Side-chain requirements of a minibinder for an anti-sigma-factor antagonist

A largely helical surface that mixes exposed leucine and phenylalanine with charged and amide side chains poses a double problem for a binder. Covering the nonpolar groups releases water favorably, but any polar group covered along with them needs a new partner. Such a site is considered here on an anti-sigma-factor antagonist from Alphaproteobacteria, faced by an 87-residue minibinder. All structures and outcomes are computed rather than measured, and real binding may differ.

Target sequence: MKYRFDERGDTLYVNVSDVLTFEDHEVFNPVIQEIEDGPAANVVVDLQELKTVDSAGIGLLLLANDRAKKKGKSFKISNLQGHVAVVAELFKFDQLVDVIN

Starting design: SLEKAKSILMQKLAELMGYVMEHGDDWMKDPTSVEILKEIKSSIKKIGKESKKIQKKVVKVLNSIDLSNSDSVEKGLMKMLDILINN

Predicted starting complex, target first:
Amino acid sequence: MKYRFDERGDTLYVNVSDVLTFEDHEVFNPVIQEIEDGPAANVVVDLQELKTVDSAGIGLLLLANDRAKKKGKSFKISNLQGHVAVVAELFKFDQLVDVIN
Amino acid sequence: SLEKAKSILMQKLAELMGYVMEHGDDWMKDPTSVEILKEIKSSIKKIGKESKKIQKKVVKVLNSIDLSNSDSVEKGLMKMLDILINN
């Protein structure tokens, strides 16, 4: 898993790329910390470059959503597509997280 | 319906997975994680009203988990999710 931060105004954009799976928990921790403790009021996690996700990866995205909400921040997922969208549909992910395009 | 009951249980299993990965072996000290586990057990009962076959498979995995070992919990959660996805 790779990631990149881009802060624009009050919004933190997080580009997540390659794969998001069980093995990526430690690499994902800095993302959770910036969402939770960073200055941005709004978070958008962009999945356009993410190729694959497993059930643990879905769990990490749900944890990020929960941490943002606990800090009173908005949290949205953008560009849910391809294989990642197929996996997310099994979980009805859009019932739990704001998904935009 | 069975599909609605399955999707709810899958959502709670994925939520617990995130917390267990965050907290490690001490995950049961987190009140949120414990509450999600209770919701999982309740959701498994609701599965049984729709399919006793699926309920039995999922309960067997749950009972095999060593709750004090986060690796055991993570593997058990993945197995339960595999059962729900494939049935």
């Amino acid at each position: 898993m790779k990631y990149r931060f881009d802060e624009r105004g009050d919004t933190l954009y997080v580009n997540v790329s390659d794969v998001l799976t069980f093995e990526d928990h430690e690499v994902f921790n800095p993302v959770i910390q910036e969402i939770e403790d960073g200055p941005a009021a709004n978070v958008v996690v962009d999945l356009q470059e993410l190729k694959t996700v497993d059930s643990a990866g879905i769990g990490l995205l749900l944890l990020a959503n929960d941490r943002a909400k606990k800090k009173g921040k908005s949290f949205k997922i953008s560009n849910l597509q391809g294989h990642v969208a197929v996996v997310a549909e099994l979980f009805k992910f859009d019932q739990l997280v704001d998904v935009i395009n | 319906s069975l599909e609605k009951a399955k999707s709810i249980l899958m959502q709670k299993l994925a939520e617990l997975m995130g917390y267990v990965m965050e907290h490690g072996d001490d995950w049961m000290k987190d009140p949120t994680s414990v509450e999600i586990l209770k919701e999982i057990k309740s959701s498994i009962k609701k599965i049984g009203k729709e399919s006793k076959k699926i309920q039995k498979k999922v309960v067997k995995v749950l009972n095999s988990i060593d709750l004090s070992n986060s690796d055991s919990v993570e593997k058990g959660l993945m197995k339960m999710l595999d059962i729900l996805i494939n049935n």

The starting binder meets the target through helices 1 and 4. Binder Met10, Ala14, Leu81 and Ile85 gather around target Leu90 and Phe91, while binder Met21 lies among target Phe22, His25, Ala56 and Leu60. The binder's Gln11, Tyr19 and Glu22 supply polar links. Each mutant is made from, and ranked against, the best design so far, called the working design.

1. The mutant with Met10→Lys, Met21→Leu and Ile85→Lys is predicted to bind far less strongly than the starting design. Beforehand, Met10 rests on target Leu90 and Phe91, Ile85 on Leu90, and Met21 on Phe22, His25, Ala56 and Leu60. The mutant cannot be placed reliably on the target. Putting lysine charges against a nonpolar patch is a plausible cause, although the branched leucine may also fit less well than a flexible methionine.

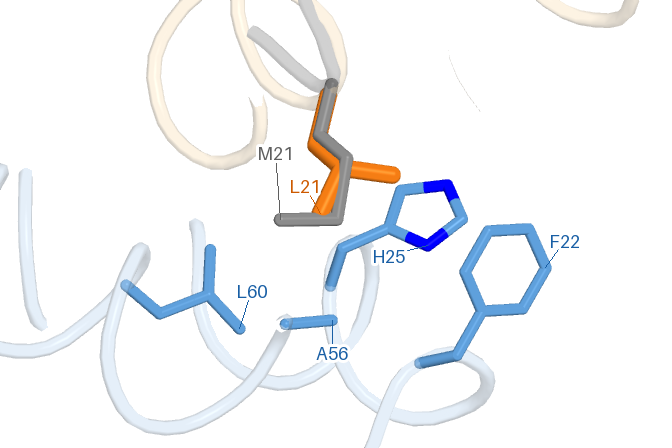
Met21→Leu beside target Phe22, His25, Ala56 and Leu60, with the old side chain in gray, the new one in orange and target residues in blue. Throughout, dashed lines are the polar contacts of just the one model drawn; only those that persist from model to model count as bonds in the text.

2. Checked in silico, Glu22→Asp with His23→Leu and Glu74→Val looks like a large step down. In the working design, Glu22 lies against target Leu63 and forms a salt bridge with Arg67, His23 grazes Arg67, and Glu74 leans on Phe22. No dependable binding geometry emerges for the mutant. Aspartate keeps the charge but may be too short to serve both Leu63 and Arg67, though its effect is not isolated.

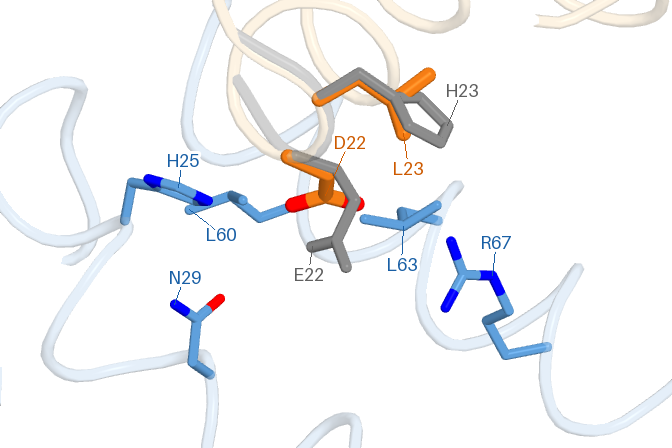
Glu22→Asp and His23→Leu, laid onto the earlier design's pose, near target Asn29, Leu63 and Arg67.

3. Grafting Gln11→Phe, Ala14→Val and Tyr19→Phe onto the working design greatly loosens its predicted grip. Gln11 hydrogen-bonds to target Gln95 and the Phe91 backbone, Ala14 sits against Phe91, and Tyr19 hydrogen-bonds to Asp66 and Lys70. Phenylalanine side chains cannot make these bonds, and valine may crowd target Phe91. Any of these could contribute, since the mutant's placement is too uncertain to inspect.

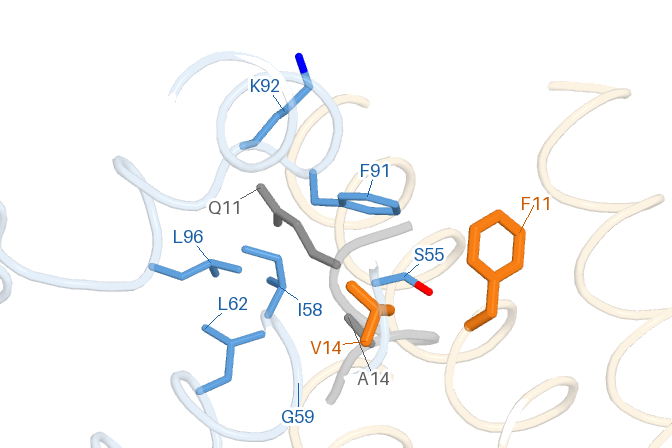
Ala14→Val and Gln11→Phe with target Ile58, Leu62, Phe91 and Leu96.

4. The Glu15→Lys mutant is predicted to bind far more strongly, and it becomes the working design. Both side chains only brush target Leu62, so the contacts do not explain the gain. Electrostatics might: target Asp66 lies one helical turn from Leu62, and reversing the binder's charge could turn a repulsion into an attraction.

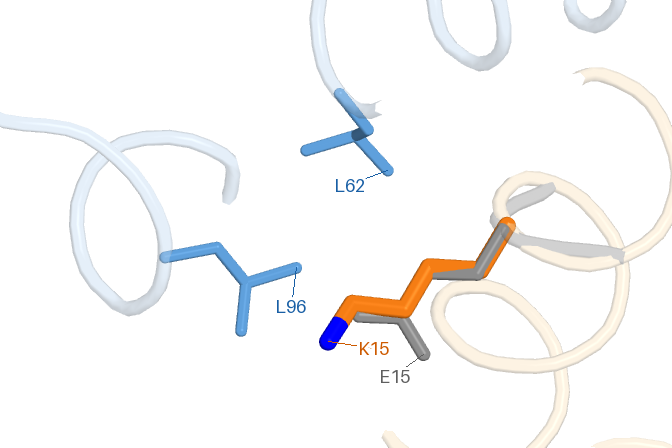
Glu15→Lys with target Leu62 and Leu96.

5. By computation, Met10→Ile with Gln11→Ser and Lys15→Trp is a severe setback. The mutations alter the binder's cover over target Leu90 and Phe91, shorten the side chain that reaches Gln95, and remove the positive charge near Leu62. No trustworthy arrangement of the complex results, so the loss cannot be divided among them.

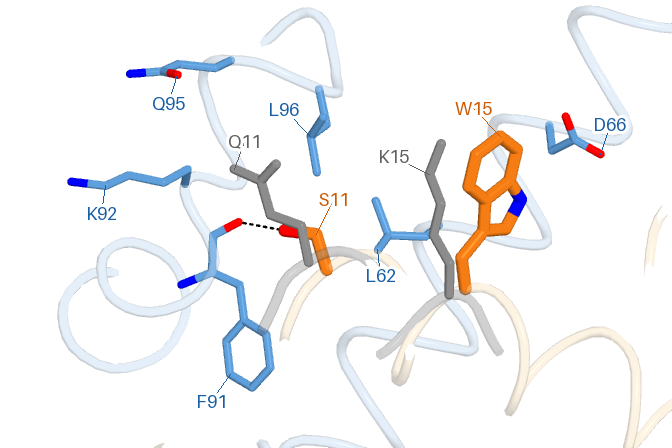
Gln11→Ser and Lys15→Trp with target Leu62, Asp66, Phe91 and Gln95.

6. Introducing Gln11→Val and Glu74→Asp weakens the modelled hold on the target. Val11 still touches target Leu96 but gives up the hydrogen bonds to Gln95 and the Phe91 backbone, whereas Asp74 keeps the contact with target Phe22. The missing amide is therefore the likelier cause, although neither mutation is examined alone.

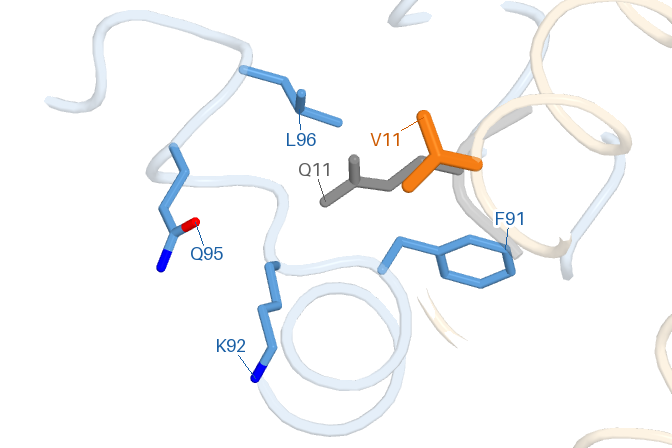
Gln11→Val with target Phe91, Lys92, Gln95 and Leu96.

7. The Leu81→Met mutant is expected to bind about as strongly as the working design, which keeps its leucine. Methionine preserves the contact with target Phe91 and also reaches Ser55. Both side chains are nonpolar and similar in volume, and touching a small polar residue apparently adds little.

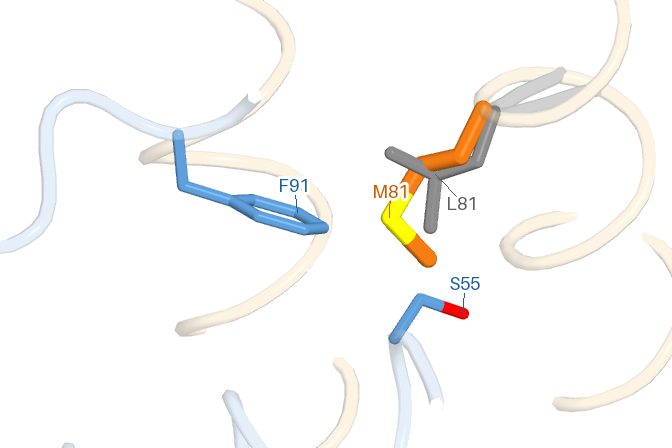
Leu81→Met with target Ser55 and Phe91.

8. Examined in silico, Gly18→Asn looks much worse than the working design. Binder Gly18 makes only glancing contact with target Gly59 and Leu63, yet the mutant has no well-defined bound position. Glycines facing each other let helices approach closely, so the likely explanation is that an asparagine side chain has no room.

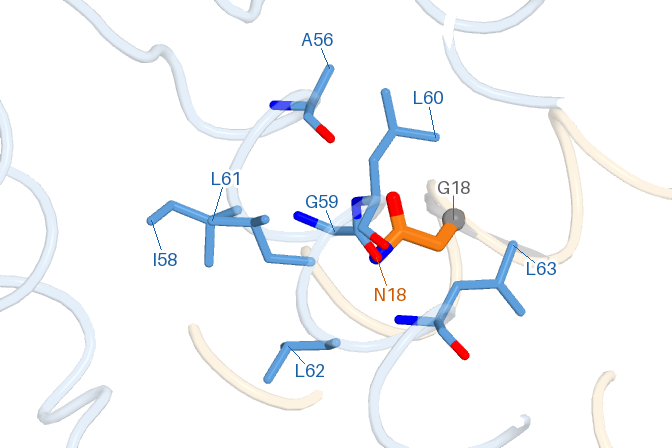
Gly18→Asn, laid onto the earlier design's pose, with target Gly59, Leu60, Leu62 and Leu63.

9. Adding Lys15→Ser, Gly18→Leu and Glu74→Asp sharply loosens the predicted grip. The original residues lie by target Leu62, Gly59 and Phe22 respectively, but their replacements cannot be located with confidence. Crowding by Leu18 would agree with the asparagine result. The loss of the binder's Lys15 charge and the shorter acid at position 74 may also contribute.

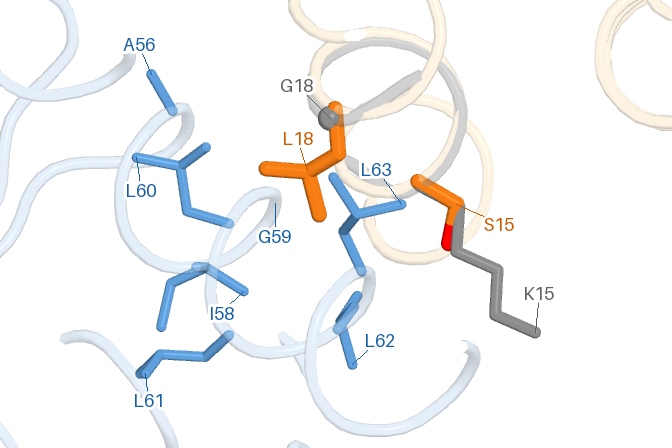
Gly18→Leu and Lys15→Ser, laid onto the earlier design's pose, with target Gly59, Leu62 and Leu63.

10. The mutant with Ser7→Thr, Asp71→Asn and Met78→Gln is predicted to bind more strongly, and all three mutations are carried forward. Where Ser7 skims target Leu90, Phe91 and Lys92, Thr7 settles against Lys92. Binder residue 71 has no steady partner in either form, and residue 78 stays at the fringe of target Ser55, while binder Ile85 loses its contact with Leu90. The added methyl group or the removal of a negative charge could be responsible, but the contacts do not decide the matter.

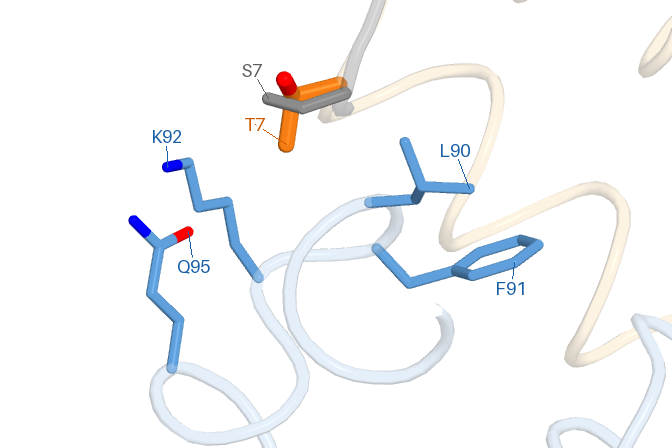
Ser7→Thr with target Leu90, Phe91, Lys92 and Gln95.

11. In the computed comparison, Thr7→Val with Glu22→Tyr makes little difference, and neither is retained. Valine meets target Lys92 as threonine does, suggesting that the hydroxyl is dispensable. Tyr22 gives up the salt bridge but spreads over target Asn29, Ile32, Leu63 and Arg67. Binder His23 and Thr32 also gain hydrogen bonds to target Arg67 and Lys70 respectively. The new contacts may simply offset the lost ion pair.

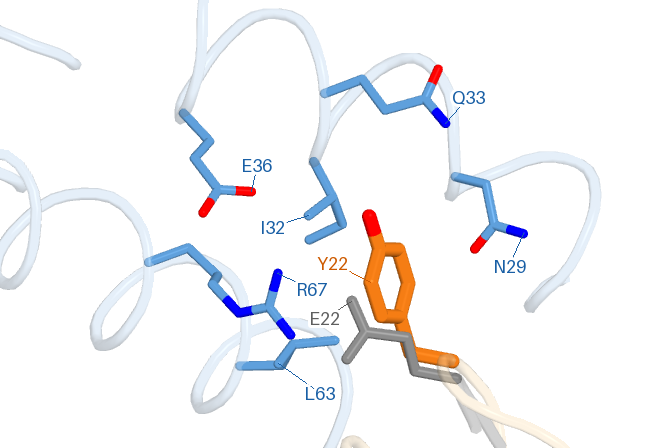
Glu22→Tyr with target Asn29, Ile32, Leu63 and Arg67.

12. Grafting Gln78→Phe onto the working design leaves its expected grip essentially unchanged, so glutamine stays. A marginal contact with target Ser55 gives way to packing against Phe22. The aromatic contact may be balanced by the cost of placing a nonpolar ring near target Asp54 and Ser55.

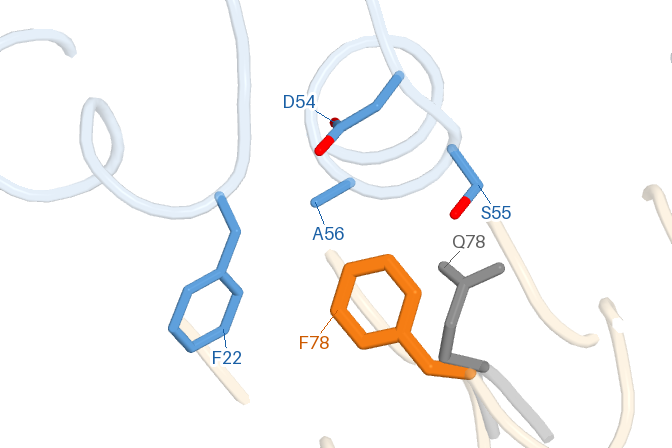
Gln78→Phe with target Phe22, Asp54, Ser55 and Ala56.

13. The mutant with Gly18→Ser and Glu74→Arg is predicted to bind far less strongly. Ser18 presses on target Gly59 and Leu63 and hydrogen-bonds to the Gly59 backbone, but binder Glu22 loses its packing against Leu63. Arg74 remains on target Phe22. Even serine may wedge the helices apart at a cost that its hydrogen bond cannot repay, although the charge reversal at position 74 cannot be excluded.

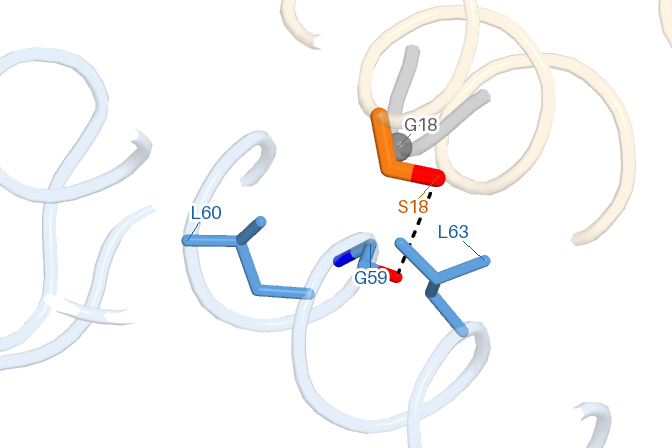
Gly18→Ser with target Gly59, Leu60 and Leu63.

14. Assessed in silico, Gln11→Thr with Leu81→Lys appears much poorer. Thr11 keeps the hydrogen bond to the target Phe91 backbone and the contact with Leu96, but loses Gln95. Lys81 scarcely reaches target Phe91, which leucine covers. New contacts from binder Met17 and Gln78 to target Ser55 do not compensate. A charge beside the aromatic ring and the lost hydrogen bond are both plausible costs.

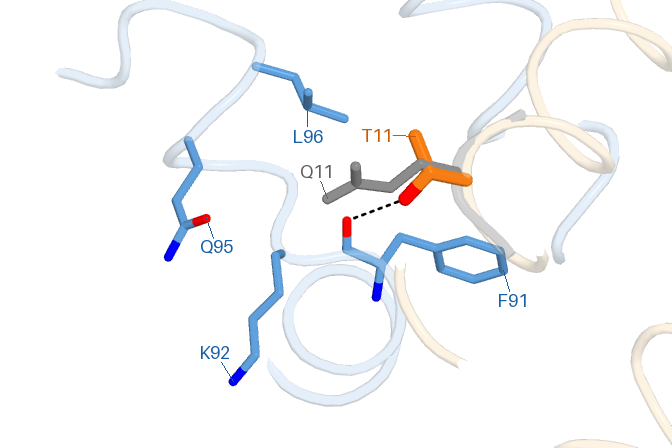
Gln11→Thr with target Phe91, Lys92, Gln95 and Leu96.

15. Introducing Glu74→Val and Leu81→Thr improves the modelled grip, and both enter the working design. Val74 and Thr81 keep their predecessors' partners, target Phe22 and Phe91. Elsewhere, binder Met17 gains contact with target Ser55, Asn71 meets Phe22, and Gln78 hydrogen-bonds to Asp54. Valine plausibly suits an aromatic neighbor better than a carboxylate does, and the smaller side chains may let helix 4 settle closer, but the credit belongs to the pair. Val74 also occurs in mutant 2, which suggests that the loss there comes from the accompanying mutations.

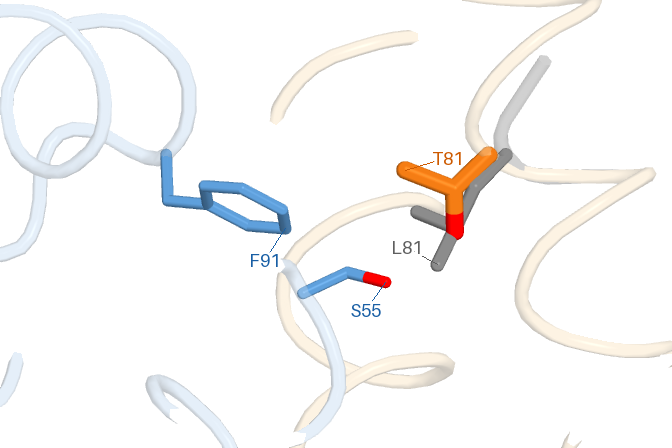
Leu81→Thr with target Ser55 and Phe91.

16. The Glu22→Tyr mutant is predicted to bind about as strongly as the working design, and glutamate is kept. Tyrosine lies against target Ile32, Leu63 and Arg67, whereas glutamate touches Leu63 and pairs with the Arg67 charge. Made alone, the mutation supports the inference from mutant 11 that broader packing and the salt bridge are of similar value.

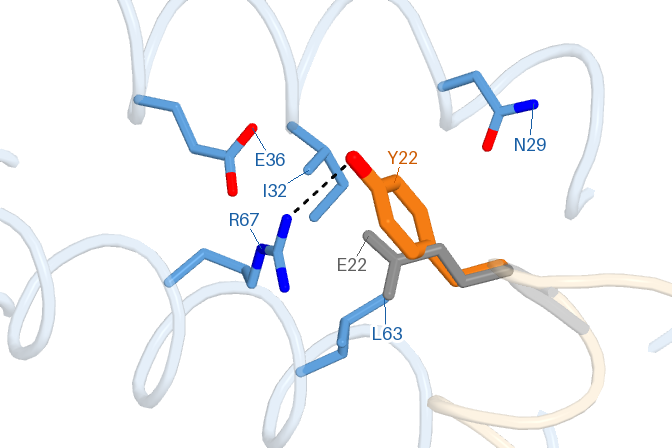
Glu22→Tyr with target Ile32, Glu36, Leu63 and Arg67.

The best design in the series is mutant 15, which is predicted to bind far better than the start. It carries Ser7→Thr, Glu15→Lys, Asp71→Asn, Glu74→Val, Met78→Gln and Leu81→Thr. In its confidently modelled interface, binder Lys15 forms a salt bridge with target Asp66, consistent with the electrostatic reading of mutant 4.

Final design: SLEKAKTILMQKLAKLMGYVMEHGDDWMKDPTSVEILKEIKSSIKKIGKESKKIQKKVVKVLNSIDLSNSNSVVKGLQKMTDILINN

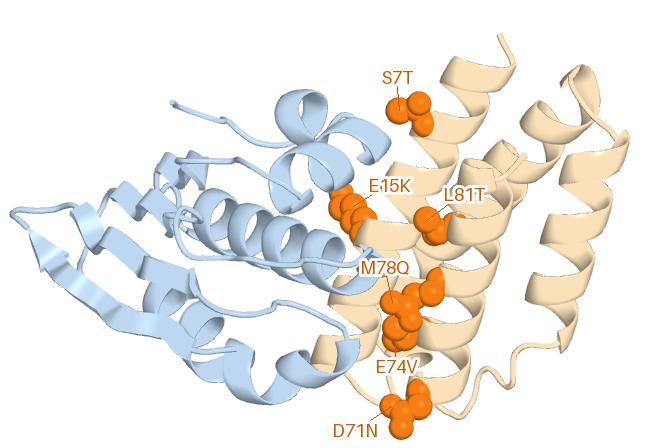
The whole final complex, with the target in pale blue, the binder in pale orange and the side chains that differ from the start as orange spheres.

The predictions favor a binder that surrounds the target's exposed rings with mostly uncharged side chains. Binder Met10, Ala14 and Thr81 cover target Phe91, and leucine or methionine is also accommodated at position 81. Binder Met21 and Val74 meet target Phe22, flanked by Asn71 and Lys75, while Met17 covers target Ser55 and Ala56. Glycine is favored at binder position 18, opposite target Gly59.

Among the binder's polar positions, the predictions favor lysine over glutamate at 15, the clearest gain from a single mutation. They also favor keeping Gln11, which reaches both target Gln95 and the Phe91 backbone, and Tyr19, which touches target Leu63 and hydrogen-bonds to Asp66. There is more latitude at binder position 7 (threonine or valine), 22 (glutamate or tyrosine) and 78 (glutamine or phenylalanine), where added contacts need not improve predicted binding. The main things to avoid are a side chain at position 18 and an acid at 15. On the weaker evidence of combined mutations, the predictions also disfavor replacing Gln11 or placing lysine against target Leu90 and Phe91.